# Side-chain changes in a minibinder against phosphoribosyl-dephospho-CoA transferase

The target was phosphoribosyl-dephospho-CoA transferase from Pseudomonas fluorescens: MSGCGPWLPHDLLWGMTPAQLPGDAPAWAHAVLEAGQPVVVRRALTAPGQVAVGLRGVSREQRYPALLDLQAVQRGVRPEQLCHVPPQGPWPALQALQHLRDELDAQEWIWGVSGSAGFELASGVAALHQHSDLDLILRTPELLPRARARELLALLDGAGCPVDMQLQVPGGALALREWAGPAARVLLKSASGARLVSDPWNPQEQAA

The starting design was a 63-residue minibinder: GLEEYLEELREFIKQVIYQIKRLADSEDFDPTPEQFREVVKLYIELIEEHIEKIIKKQKEENQ

Modelled complex:
């Protein structure tokens, strides 16, 4: 059973309505759905026919986990679909995106835009500010050698704002910066939780 | 020497602190308070492991 059916973490989904929120959901959560904002697919275990999602509000503290029936989904956008959406605004994260996109494409990385930048590019809803990091994902279904990860990190560090790239592997996700770093083990985040692993592509290690 | 090992440790700890901050803002992995505590424990374990690795390298270098 996958945690999100045909949708992947970081996908943006439209179709959720305020009626689908629990009765104790905060007022801001109702407001964002009434405004027609998308929700973000999360890593969580769910029953068949459901996908775990998160609502985001205006502030960092406004995050609300929810469940969405797959039948209610009307439209979805993947991070990979956002790489060439024309940016609107002067933010360093968008300038970094413009700086990086041609080289990431030329090196044939399967990458996408997530986080506040992805949300804003996909929905038009303001989500970025002057100090926003650029959040990216990279699809790495097979082992990425650590030496290649270090080279990619060096490219990203030249972008002019902090870039947080999350490697997507069959078992979950991990930070590129950790994989490129000196530690033998890195944090693998999955639908069932998090654990330290030495090989994220073959995570046979168990949590202590 | 020792100064190089201390700088390596400083940078590693800074990186761990950054990752904990990014986890708190994560969209896709939205941990419960209990899960967040467990993640912090895992990062502490990683720091301890890295410290032991550095101590071992220093001892071998001083042989």
């Amino acid at each position: 059973m996958s945690g999100c059916g045909p949708w992947l973490p970081h996908d943006l989904l439209w179709g959720m309505t305020p009626a689908q929120l629990p009765g104790d959901a905060p007022a801001w959560a109702h407001a964002v759905l009434e405004a027609g904002q998308p929700v973000v697919v999360r890593r969580a275990l769910t029953a068949p026919g459901q996908v775990a999602v998160g609502l985001r509000g205006v502030s960092r503290e406004q995050r609300y986990p929810a469940l969405l029936d797959l039948q209610a989904v009307q439209r979805g956008v993947r991070p990979e679909q956002l790489c060439h959406v024309p940016p609107q605004g002067p933010w360093p994260a968008l300038q970094a995106l413009q700086h990086l996109r041609d080289e990431l494409d030329a090196q044939e990385w399967i990458w996408g835009v997530s986080g506040s930048a992805g949300f804003e590019l996909a929905s038009g809803v303001a989500a970025l500010h002057q100090h926003s990091d650029l959040d990216l994902i990279l699809r790495t279904p097979e082992l990425l050698p650590r030496a290649r990860a270090r080279e990619l990190l060096a490219l990203l560090d030249g972008a002019g704002c902090p870039v947080d790239m999350q490697l997507q592997v069959p078992g979950g996700a991990l930070a590129l910066r950790e994989w490129a770093g000196p530690a033998a083990r890195v944090l693998l985040k999955s639908a069932s939780g998090a654990r330290l692993v030495s090989d994220p592509w073959n995570p046979q290690e168990q949590a202590a | 020497g020792l100064e190089e090992y201390l700088e390596e440790l400083r940078e590693f700890i800074k990186q761990v602190i950054y990752q904990i901050k990014r986890l708190a803002d994560s969209e896709d992995f939205d941990p419960t308070p209990e899960q967040f505590r467990e993640v912090v424990k895992l990062y502490i374990e990683l720091i301890e492991e890295h410290i032991e690795k550095i101590i071992k390298k220093q001892k071998e270098e001083n042989q």

The site mixed charged and nonpolar patches. The binder's first helix faced the target's acidic Asp133, Asp135 and Asp164, its loop lay by target Arg43, Arg56 and Lys189, and its second helix covered target Arg185, Leu187 and Leu196.

Nothing was measured: all structures and effects on binding were computed. Each variant was compared with the baseline, the best design up to that point, initially the starting design.

## Lysine in place of Gln19, phenylalanine in place of Leu46

Against the baseline, predicted binding was far weaker. Lys19 added a salt bridge to target Glu178, and Phe46 kept leucine's contacts with target Arg185 and Leu196. Binder Gln15 lost its hold on target Arg177, but the contacts did not clearly explain so large a drop.

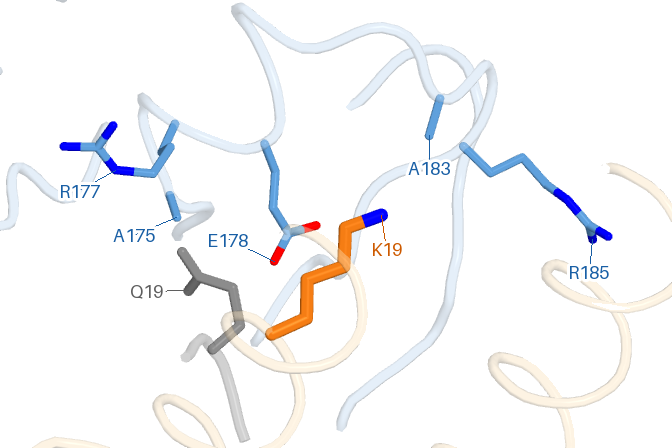
Lysine in place of Gln19 near target Arg177 and Glu178, with the old side chain gray, the new one orange and target residues blue. Here and below, any dashes link polar atoms that lie close in one sampled model; some don't hold up in repeat predictions, and the text doesn't count them.

## Glutamate in place of Asp28, aspartate in place of Phe29

For these mutations, the prediction was essentially unchanged binding. Position 28 lost its salt bridge to target Arg43, while Asp29 formed one, giving up the ring's contacts with target Gly193 and Ala194. Gains and losses may have cancelled, and neither mutation was kept.

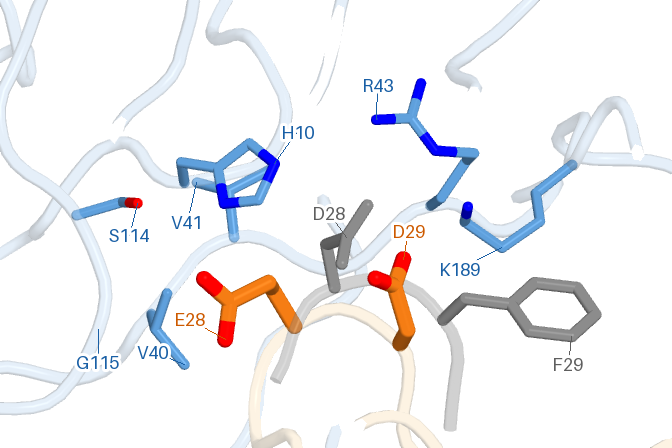
Glutamate in place of Asp28 and aspartate in place of Phe29, near target His10, Arg43 and Lys189.

## Leucine in place of Phe12, glutamine in place of Phe29

With this pair, the modelled binder held the target less firmly. Leu12 still reached target Ala183 but not Pro182. Gln29 traded packing against target Gly193 and Ala194 for a hydrogen bond to the Ser190 backbone, perhaps too little return for two aromatic rings.

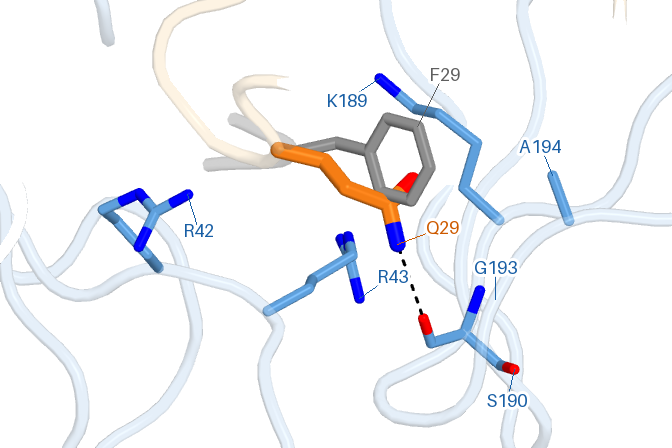
Glutamine in place of Phe29, near target Lys189, Ser190 and Ala194.

## Tyrosine in place of Gln15, asparagine in place of Tyr43

This variant looked like a far worse binder in the prediction. Tyr43 had hydrogen-bonded to target Glu178 and rested against Leu187, and the shorter asparagine did neither. That loss plausibly outweighed the wider contact Tyr15 made with target Glu178, Gly181 and Pro182.

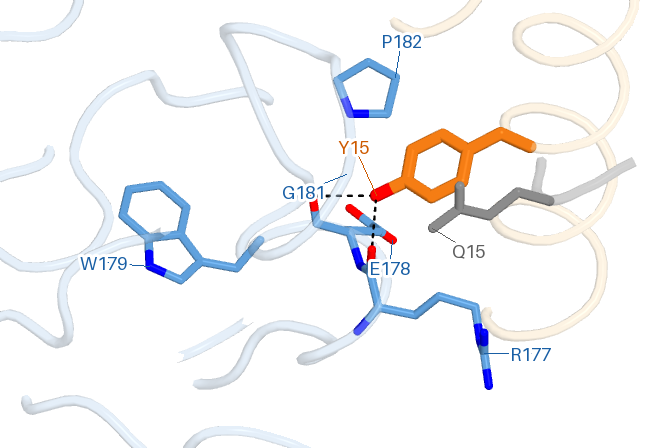
Tyrosine in place of Gln15, near target Arg177, Glu178 and Pro182.

## Tryptophan in place of Gln15, arginine in place of Leu46

Predicted binding dropped sharply. Trp15 lacked glutamine's hydrogen bond to the backbone of target Arg177. Arg46 paired with target Glu178 but left Leu196, suggesting that a salt bridge was a poor substitute for leucine's nonpolar fit.

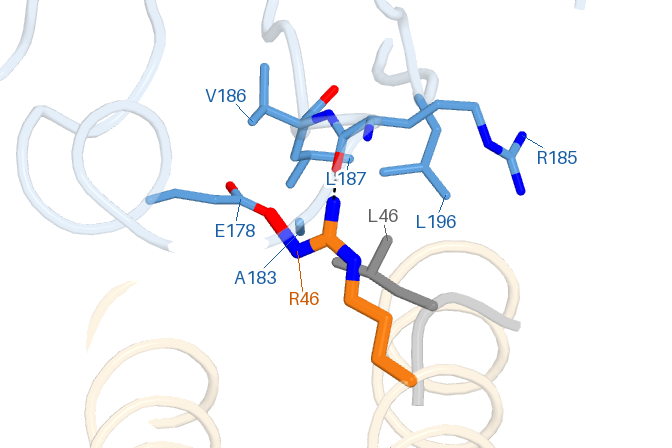
Arginine in place of Leu46, near target Glu178, Arg185 and Leu196.

## Tyrosine in place of both Phe29 and Glu45

With two tyrosines installed, the binder was expected to prove inferior. Tyr29 retained only target Lys189 as a partner. Tyr45 merely grazed target Arg185 and Leu196, and losing glutamate's salt bridge to that arginine probably contributed.

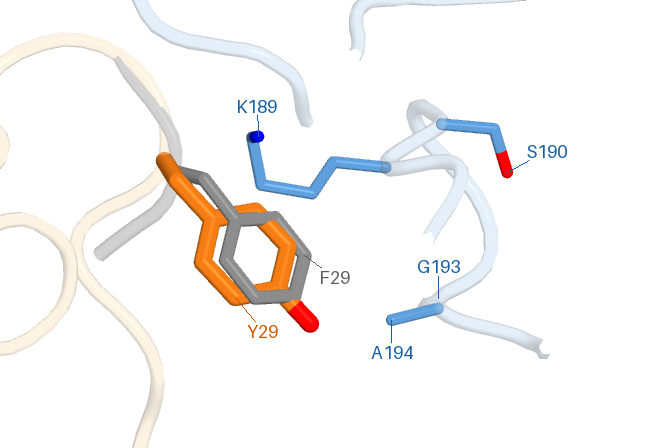
Tyrosine in place of Phe29, near target Lys189, Gly193 and Ala194.

## Glutamine in place of Asp25, tyrosine in place of Leu46

Computed binding was much weaker than the baseline's. Neutral Gln25 gave up the salt bridge to target Arg60. Tyr46 lost target Leu196 and lay along Ala183, Ala184 and Arg185, possibly because the ring did not fit where leucine had sat.

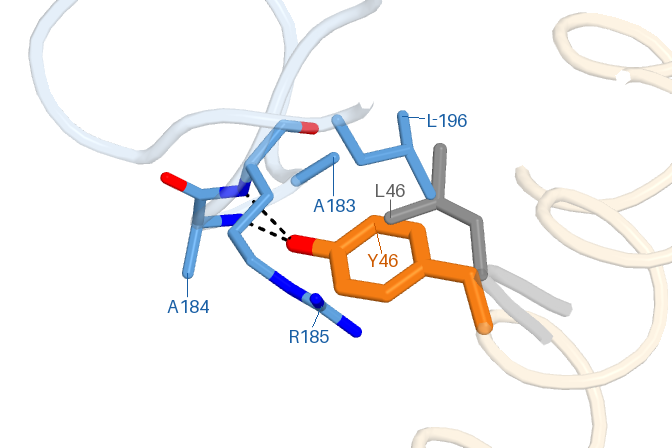
Tyrosine in place of Leu46, near target Ala183, Ala184, Arg185 and Leu196.

## Aspartate in place of Gln19, tyrosine in place of Glu27

Here the prediction was weakened binding. Asp19 put a negative charge beside target Glu178, a likely source of repulsion. Tyr27 gained a hydrogen bond to target Arg63 but surrendered the salt bridge to Arg56.

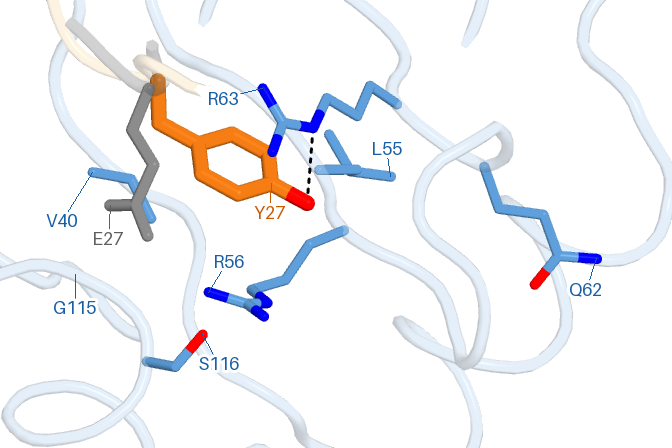
Tyrosine in place of Glu27, near target Val40, Arg56 and Arg63.

## Tyrosine in place of Asp25, arginine in place of Leu46

With these mutations, the binder was predicted to hold the target far less firmly. Tyr25 lay against target Arg60 and Glu61 without aspartate's salt bridge. Arg46 paired with target Glu178 and this time still touched Leu196, so the trouble may have been placing a long, charged group by a nonpolar patch.

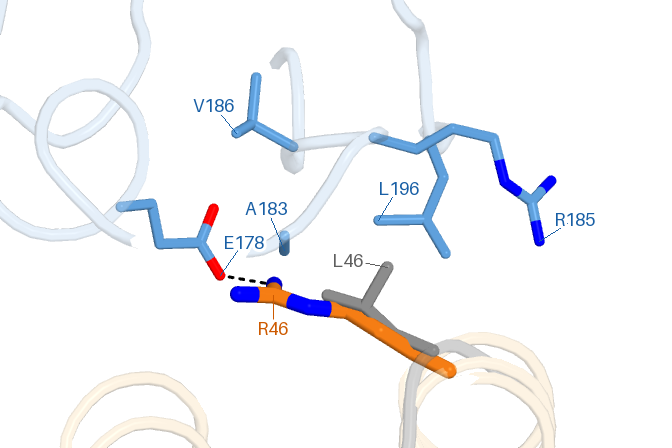
Arginine in place of Leu46, near target Glu178, Ala183 and Leu196.

## Tyrosine in place of Asp28, valine in place of Leu42

The modelled variant looked like a much worse binder. Tyr28 gained hydrogen bonds to target Ser114 and Gly115 but lost the Arg43 salt bridge. Val42 exchanged contact with target Arg195 for Leu187, and valine generally suits helices less well than leucine. Either mutation could have been responsible.

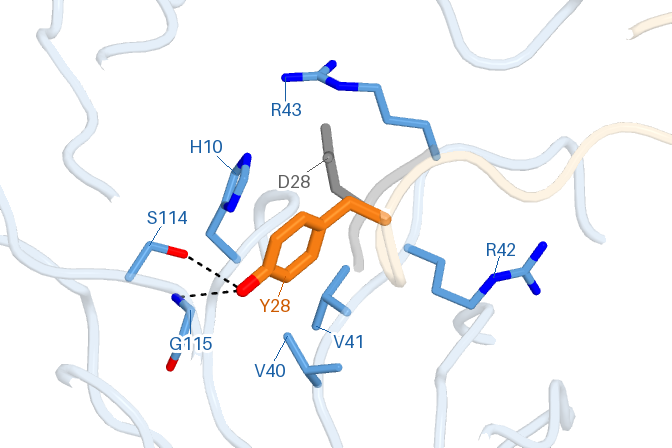
Tyrosine in place of Asp28, near target His10, Arg43, Ser114 and Gly115.

## Tyrosine in place of Asp25, glutamate in place of Asp28

Predicted binding rose, and this variant replaced the starting design as the baseline. Tyr25 stayed against target Arg60 without the salt bridge, and its backbone hydrogen-bonded to target Arg63. The longer Glu28 kept both the salt bridge and the backbone hydrogen bond to target Arg43, while adding packing against that residue and Pro9. The broader contact may have helped, though neither mutation was tested alone.

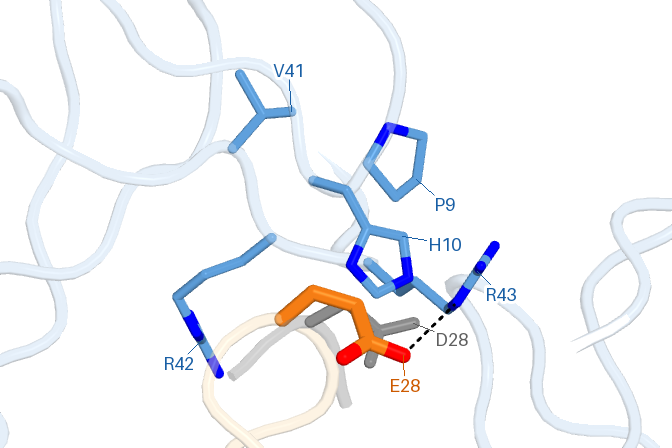
Glutamate in place of Asp28, near target Pro9, His10 and Arg43.

## Lysine in place of Arg22, aspartate in place of Glu28

With this pair installed, the binder was expected to be about equivalent, so the baseline stood. Like arginine, Lys22 formed salt bridges with target Asp133, Asp135 and Asp164. Asp28 lost target Pro9 but stayed paired with Arg43. Conserving both charges apparently sufficed.

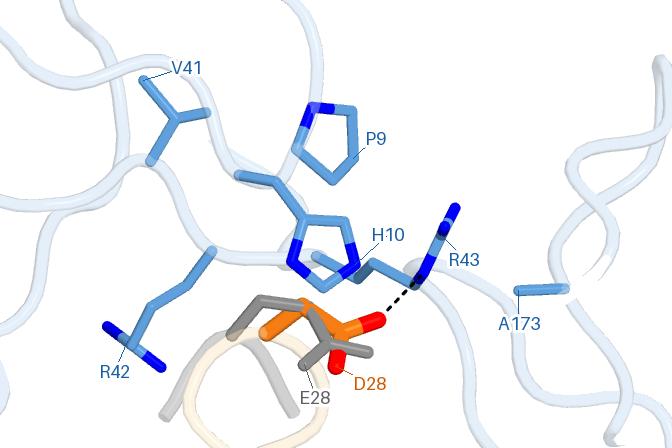
Aspartate in place of Glu28, near target Pro9, His10 and Arg43.

## Threonine in place of Gln15, aspartate in place of Glu28

Against the baseline, computed binding was roughly level, and the pair was not kept. Thr15 still touched target Arg177, without the hydrogen bond to its backbone, while Asp28 gained a hydrogen bond to target His10. Glutamine's bond therefore seemed dispensable.

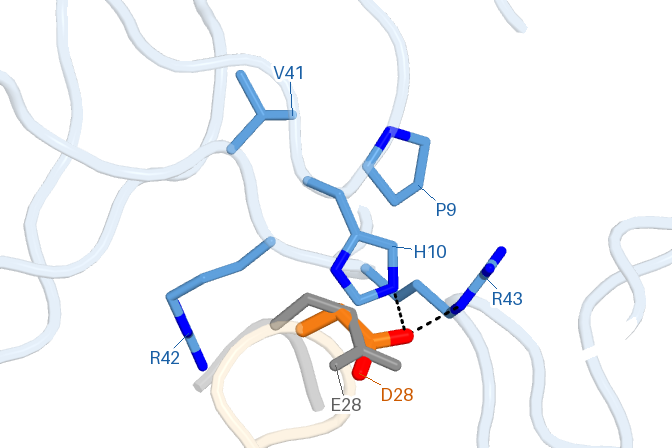
Aspartate in place of Glu28, beside target His10, Arg42 and Arg43.

## Threonine in place of Gln15, lysine in place of Arg22

The prediction was slightly improved binding, and both mutations were carried forward. Thr15 again touched target Arg177 without a hydrogen bond. Lys22 kept salt bridges to target Asp133 and Asp135 but only packed against Asp164. The small gain may have arisen elsewhere: binder Gln19 formed a hydrogen bond to target Gln166, and binder Glu8 reached target Pro182.

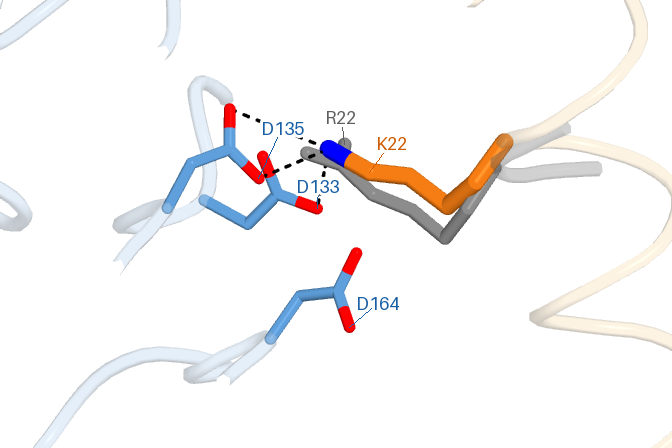
Lysine in place of Arg22, near target Asp133, Asp135 and Asp164.

## Tyrosine in place of Leu23, aspartate in place of Phe29

With these mutations, the modelled binder held the target slightly more firmly, and both were kept. Tyr23 rested on target Lys189, as leucine had. Asp29 replaced aromatic packing with salt bridges to target Arg43 and Lys189, plausibly a good match for this basic patch, although binder Asp30 lost its salt bridge to target Arg42.

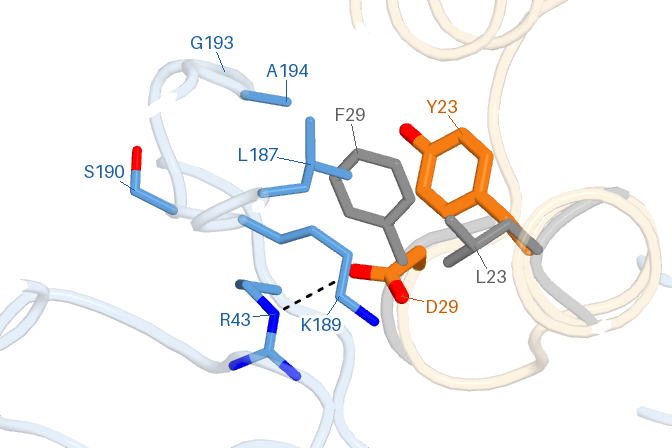
Aspartate in place of Phe29 and tyrosine in place of Leu23, near target Arg43 and Lys189.

## The resulting design

The best design overall was the last variant: GLEEYLEELREFIKTVIYQIKKYAYSEEDDPTPEQFREVVKLYIELIEEHIEKIIKKQKEENQ

It carried Thr15, Lys22, Tyr23, Tyr25, Glu28 and Asp29. Its interface was modelled with confidence, and its predicted binding was far better than the starting design's.

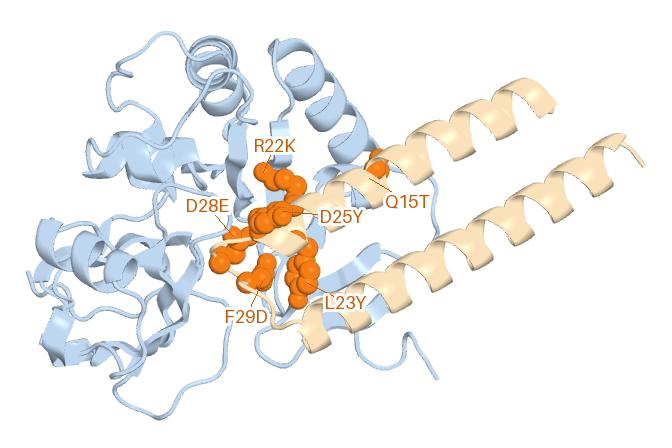
The final complex, with the target pale blue, the binder pale orange and side chains that differ from the start as orange spheres.

## What this target wants from a binder

On the first helix, the predictions favored a positive residue at position 22, facing the target's aspartate cluster alongside binder Tyr18. They also favored neutral Gln19 and accepted threonine at 15 and tyrosine at 23 and 25. In the loop, they favored acids at 27, 28 and 29, complementing target Arg56, Arg43 and Lys189.

On the second helix, they favored keeping Val39, Leu42, Tyr43 and Leu46 over target Leu187 and Leu196, with binder Glu45 and Glu49 paired to target Arg185.

Every variant with an aromatic residue or arginine at 46 fared far worse, as did those shortening 42 or 43. Variants that put a charge at 19, shrank Phe12, or swapped the acid at 27, 28 or 45 for tyrosine also lost predicted binding. These are the changes to avoid first, although mutations always came in pairs, so the blame on any single one remains an inference.